User: Which surface of YkkA, an uncharacterized Bacillus subtilis protein, does this nanobody cover?

Target: MKDLSIRNDMAPTVSLLYSAVEENSLRLASIVSHMTHSELYYKGRCQTKNSTAQLLHHITNVDIRWVWRIKENRIPDHIEQAYGPMTDESGRLPEPVNQPDLDELLKRHQHVVEKLKSVCFTLTENALNQPLSFEGDTATIRWGIWHMADHNRYHQAHIEALKKEWKQDVAKYER

Starting binder: EVQLVESGGGLVQPGRSLTLSCAASGFILSSNPVGWYRQAPGKQRELVAAIRGGSTYYADSVKGRFTISRDNAKNSIYLQMNSLRPEDTALYYCAAWPGDGILRYWGQGTQVTVSS

Predicted structure:
Amino acid sequence: MKDLSIRNDMAPTVSLLYSAVEENSLRLASIVSHMTHSELYYKGRCQTKNSTAQLLHHITNVDIRWVWRIKENRIPDHIEQAYGPMTDESGRLPEPVNQPDLDELLKRHQHVVEKLKSVCFTLTENALNQPLSFEGDTATIRWGIWHMADHNRYHQAHIEALKKEWKQDVAKYER
Amino acid sequence: EVQLVESGGGLVQPGRSLTLSCAASGFILSSNPVGWYRQAPGKQRELVAAIRGGSTYYADSVKGRFTISRDNAKNSIYLQMNSLRPEDTALYYCAAWPGDGILRYWGQGTQVTVSS
């Protein structure tokens, strides 16, 4: 039977939202779990796509920013500097600095999910209605946590497409 | 009027203990989540310990050394800090969302300084 975990140490709606983020985080790790360094940095047959490494970095960037918005209703300078803008000057996702390996990219994301967990422990049902500044607009804490789960799932589809394309390309280069 | 008042900070030597108190007025601390936070100079405010009903949370940096507790009769929470280290030096705050409010309330903080 498929279900989402219920945590007795969180408010009920907070628990559901956190469990959705956690579920998609575990699924993300599973999807990428056996990638070689070459597959991790593969940008598609024509080299025009964002790599799995760029997508993992981007997911972590979006998620750590939501954790800080929820914590302090702002993003500290050290986070802005560590992750940079959402896109580079060409409109692509930024490359992770120094081409980290898969374990490092997953560790960075897992750390962010653990920070979310600690924040969720302190939230009440009513706190979920608090508006936060978000990219020149506002979003509730509720929407922000939902978006972390939704955004992760969205990019998992891109990673699955890269895996399929890689498999075809590996068949060409295994000689 | 909602207030949270911290007390019990001070100057102590490494390896010693302190107990911080946070007294709430204007709302009941009962089963609502309440947290102890700290902010060292030039650093971001971080959650140190929290209590929600019968469950507790501790940051890894303090696990095993700090203990949070609640006294509902006094509408207060406490942070027992053992084996204090220089890196525990910070302004310590308590915070909670009172009742059905959407705004988090913060105390003014109590300074803890750990130095030889």

Reply: Mainly the helices and loops from target S118 to Q130, plus the loop at D9 and M10. The binder's framework also reaches a patch between target W68 and H78. All structures and outcomes here are computed, with nothing measured in a lab. Numbering runs sequentially along each chain, without an antibody scheme.

User: Call the best design so far the template. Binder G54, in CDR2, has no steady target contact. What would you expect the substitution G54R to do to binding?

Reply: Probably nothing, by the prediction. Arginine finds no steady partner either, and although contacts shift elsewhere, the template stays.

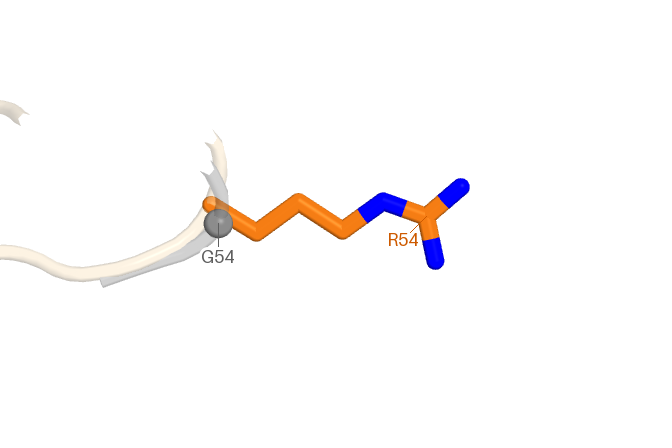
G54R is shown with the old residue gray and the new orange; target residues, otherwise blue, are too distant to draw. These views use one predicted model apiece and draw its polar contacts as dashes; some don't hold up in repeat predictions, and the text doesn't count them.

User: Binder L103, in CDR3, also lacks a steady contact. Is L103H favourable or unfavourable?

Reply: Favourable, by a large predicted margin, and this variant becomes the template. Histidine only grazes target Q130. Elsewhere, binder N32 now meets target T124, binder S55 meets target D9, and binder W97 hydrogen-bonds to the target's T122 backbone. The benefit may be indirect, since histidine's own contact hardly explains it.

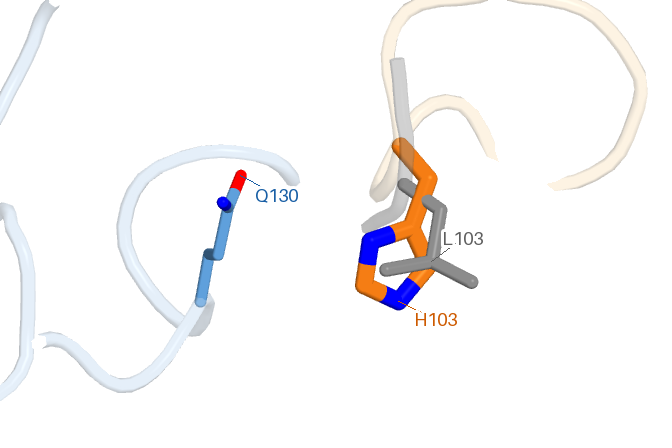
L103H is shown with target Q130.

User: Binder I102, in CDR3, rests against target N126. Would I102T bind better or worse than the template?

Reply: About the same in the prediction, so it is not kept. A backbone hydrogen bond to target Q130 replaces the packing, perhaps an even trade.

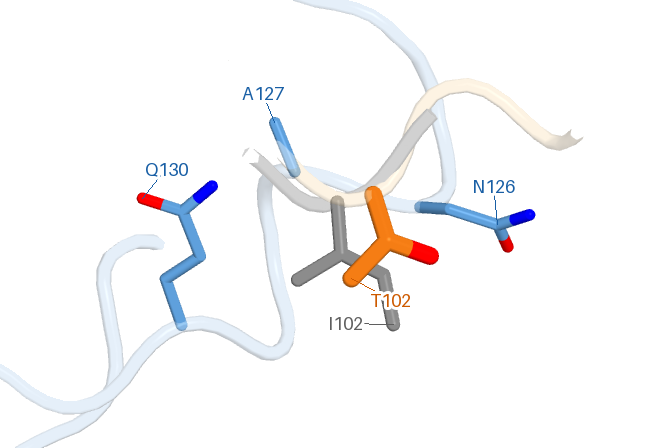
I102T is shown with target N126, A127 and Q130.

User: With H103 in place, binder G54 still has no steady partner. Does G54R make this template stickier?

Reply: No, it is modelled as about equally sticky and is left out. Binder E46 gains a salt bridge with target K71, among other shifts, but the arginine remains unengaged, probably too far from the target to matter.

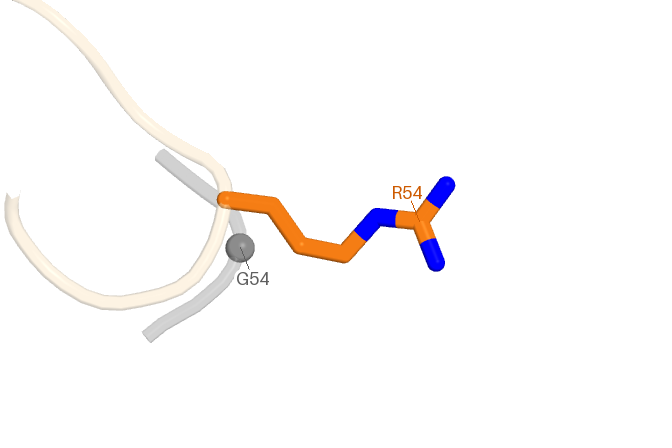
G54R is shown with no target residue near enough to draw.

User: Binder S55, in CDR2, lies against target D9 and F121. Could S55I cost some grip?

Reply: Yes, the predicted grip loosens greatly. Isoleucine touches the same residues, but binder R52 loses its hydrogen bond to the target's D9 backbone, and two framework residues lose packing. The larger, nonpolar side chain may crowd this spot.

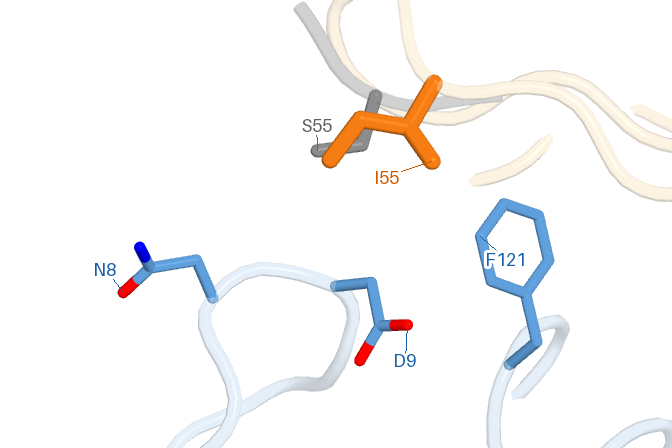
S55I is shown with target N8, D9 and F121.

User: Binder D100, in CDR3, makes a backbone hydrogen bond to target N126. What should D100I do to binding?

Reply: Probably weaken it greatly. The prediction cannot place this variant reliably, so its contacts are unknown. A wholly nonpolar side chain may suit this part of the loop poorly.

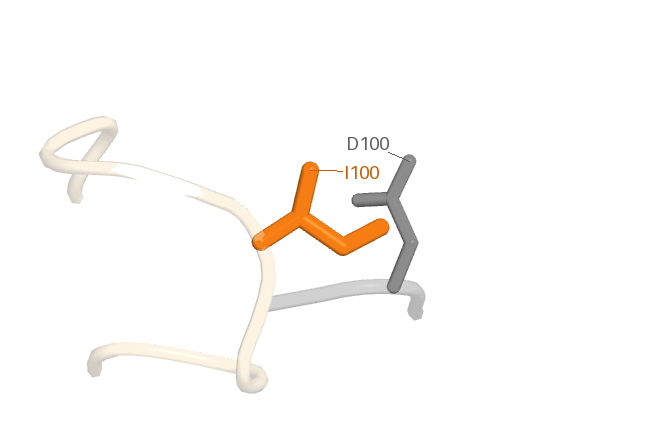
D100I is shown with the old binder laid onto the new pose and no target residue nearby.

User: Binder Y57, in CDR2, covers target S118 and F121. Is Y57I favourable or unfavourable?

Reply: Strongly unfavourable, as computed. Isoleucine keeps only target F121, and the binder shifts, gaining CDR3 backbone hydrogen bonds while its Q44 leaves target W68 and P76. The broad aromatic ring probably helps set the binder's orientation.

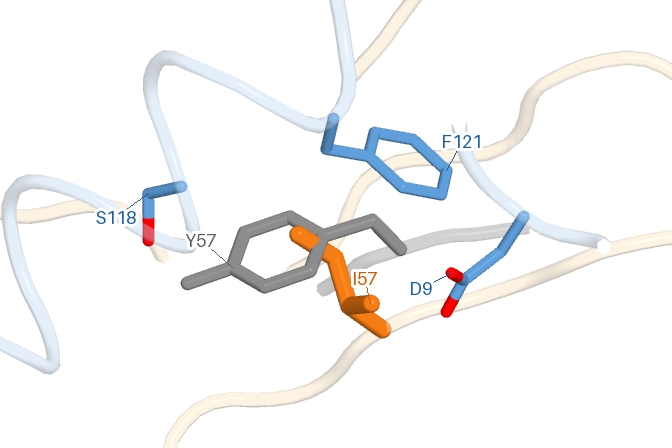
Y57I is shown with target D9, S118 and F121.

User: Binder G101, in CDR3, hydrogen-bonds through its backbone to target T124 and A127. Would G101P bind better or worse?

Reply: Far worse in the prediction, with no dependable placement. Proline lacks a backbone NH and restricts the loop's shape, either of which could disrupt those bonds.

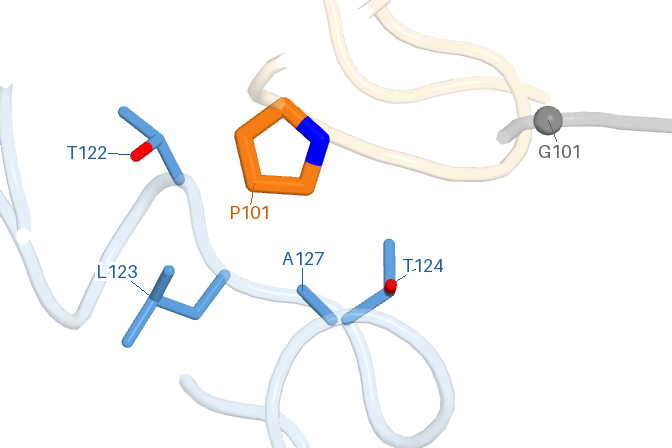
G101P is shown with target T122, L123, T124 and A127, the old binder laid onto the new pose.

User: Binder R52, in CDR2, hydrogen-bonds to the target backbone at D9, F121 and L123, and presses against D9, M10, A11 and F121. Does R52G make the binder stickier?

Reply: No, it is predicted to be far less sticky, and its position is uncertain. Glycine removes a side chain that appears to anchor the binder to two target segments at once.

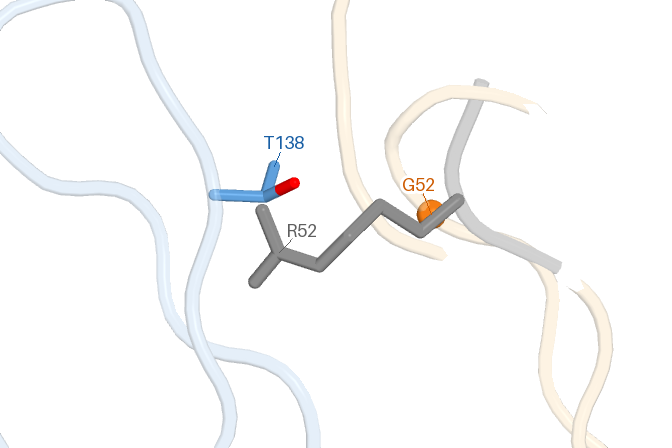
R52G is shown with target T138, the old binder laid onto the new pose.

User: Binder W97, in CDR3, lies across target T122, L123, T124 and A127 and hydrogen-bonds to the T122 backbone. Could W97D cost some grip?

Reply: Yes, the modelled grip loosens sharply, and no reliable arrangement emerges. Aspartate probably cannot replace the ring's packing, and its charge would be costly to bury.

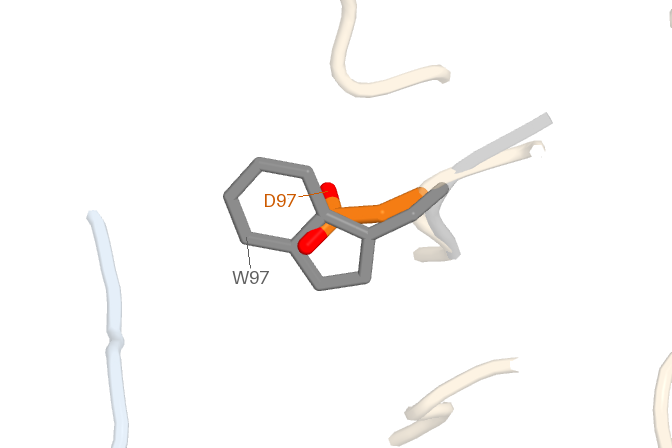
W97D is shown with the old binder laid onto the new pose and no target residue nearby.

User: Back at binder S55, beside target D9 and F121, what would you expect from S55L?

Reply: Much weaker predicted binding, with no trustworthy pose. Leucine and isoleucine branch differently yet both fare badly, suggesting that bulk or lost polarity is the trouble.

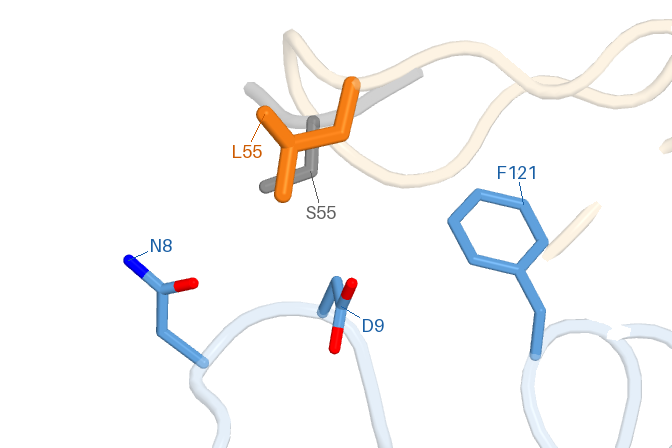
S55L is shown with target N8, D9 and F121.

User: Binder R104, in CDR3, hydrogen-bonds to target T122. Is R104T favourable or unfavourable?

Reply: Very unfavourable in the prediction, which leaves the binder's placement unresolved. Threonine can form hydrogen bonds but may be too short to make this one.

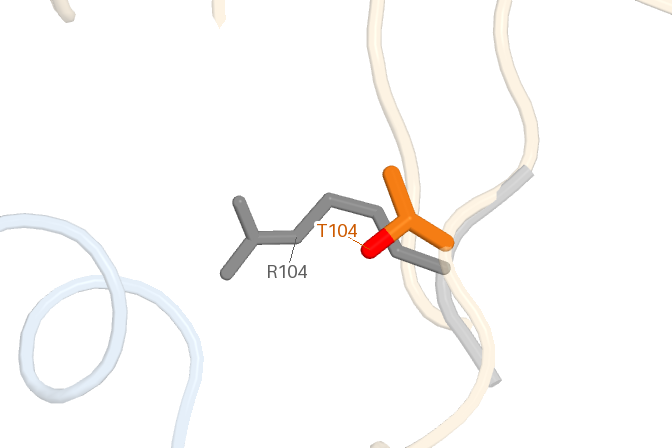
R104T is shown with the old binder laid onto the new pose and no target residue nearby.

User: Binder R52 links the target's D9 loop to its F121 and L123. Would R52L bind better or worse than the template?

Reply: Far worse, as modelled, again without a credible pose. Leucine offers bulk but no side-chain hydrogen bonds. Together with glycine, it suggests that arginine's reach and polar tip are what count.

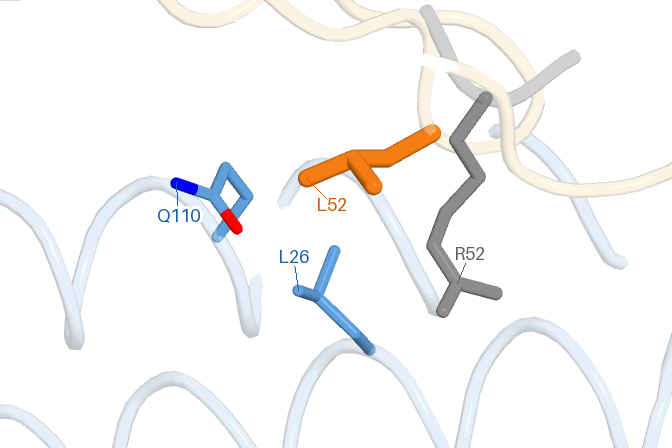
R52L is shown with target L26 and Q110, the old binder laid onto the new pose.

User: Binder W97 still covers target T122, L123, T124 and A127. Does W97Y make the binder stickier?

Reply: Yes, slightly stickier in the prediction, so Y97 joins H103 in the template. Tyrosine loses target T122 but keeps the other three. Binder I102 gains target N129, while binder G101 loses its bond to target T124. Given the aspartate result, an aromatic ring seems important, though the contacts do not clearly explain tyrosine's edge.

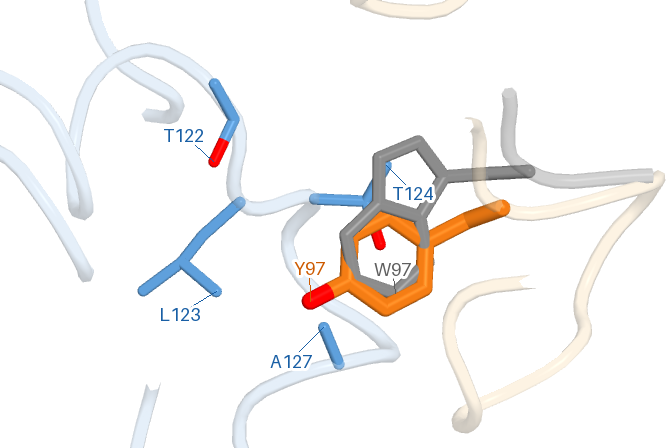
W97Y is shown with target T122, L123, T124 and A127.

User: Binder I102 now sits against target N126, N129 and Q130. Could I102T cost grip here?

Reply: Yes, the predicted grip loosens, so isoleucine stays. Threonine only brushes target N126, A127 and Q130, and hydrogen bonds regained elsewhere apparently do not compensate. This substitution was neutral earlier, perhaps because isoleucine then had less packing to lose.

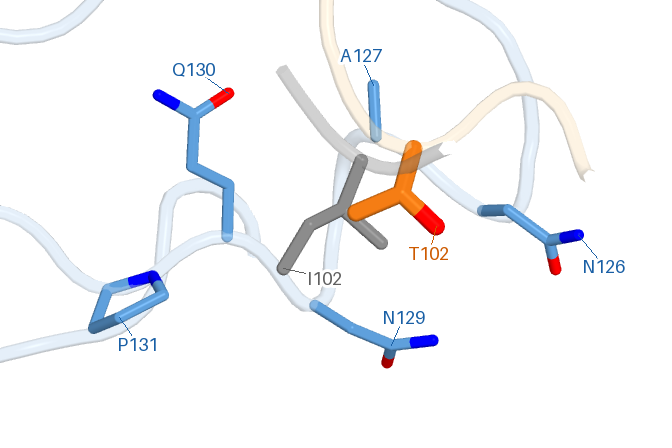
I102T is shown with target N126, A127, N129, Q130 and P131.

User: Binder D100 retains its backbone hydrogen bond to target N126. What would you expect D100T to do?

Reply: Probably strengthen predicted binding slightly, and it is carried forward. That bond persists, though binder R45 loses one to target K71, so the contacts do not explain the gain. Threonine is uncharged and branched like isoleucine, which fared badly here, suggesting that smaller size or polarity matters more than charge.

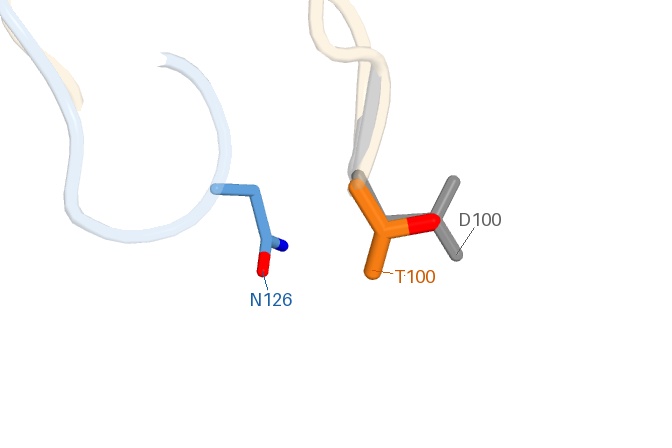
D100T is shown with target N126.

User: Which design is best overall?

Reply: The variant carrying L103H, W97Y and D100T. It is predicted to bind far better than the start, with a confidently modelled interface, and L103H was the largest step.

Final binder: EVQLVESGGGLVQPGRSLTLSCAASGFILSSNPVGWYRQAPGKQRELVAAIRGGSTYYADSVKGRFTISRDNAKNSIYLQMNSLRPEDTALYYCAAYPGTGIHRYWGQGTQVTVSS

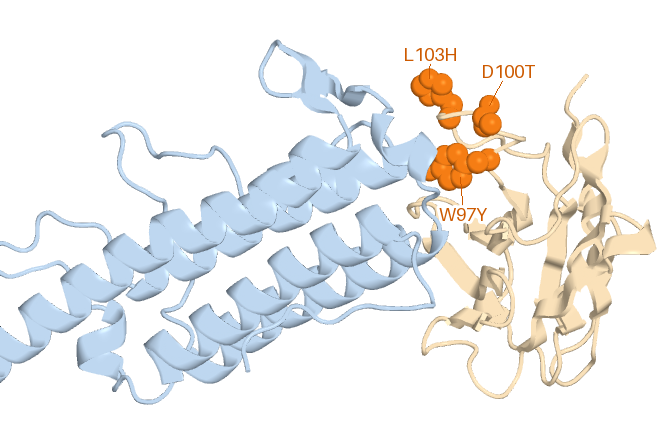
The final complex is shown with the target pale blue, the binder pale orange and the substituted side chains as orange spheres.

User: What does this target want from a binder?

Reply: The predictions favour hydrogen bonds to its backbone, flanked by aromatic packing. In CDR2, that means arginine at 52 reaching target D9, F121 and L123, a small serine at 55, and tyrosine at 57 over target S118 and F121.

In CDR3, they favour an aromatic ring at 97, a small polar residue at 100, glycine at 101, isoleucine at 102, histidine over leucine at 103, and arginine at 104 reaching target T122. The framework contacts and those of binder P33 and A50 persist, but no substitution probes them.

They disfavour larger nonpolar side chains at binder positions 55 and 100, proline at 101, shortening R52 or R104, and removing the ring at 57 or 97. Arginine at 54 brings no predicted benefit.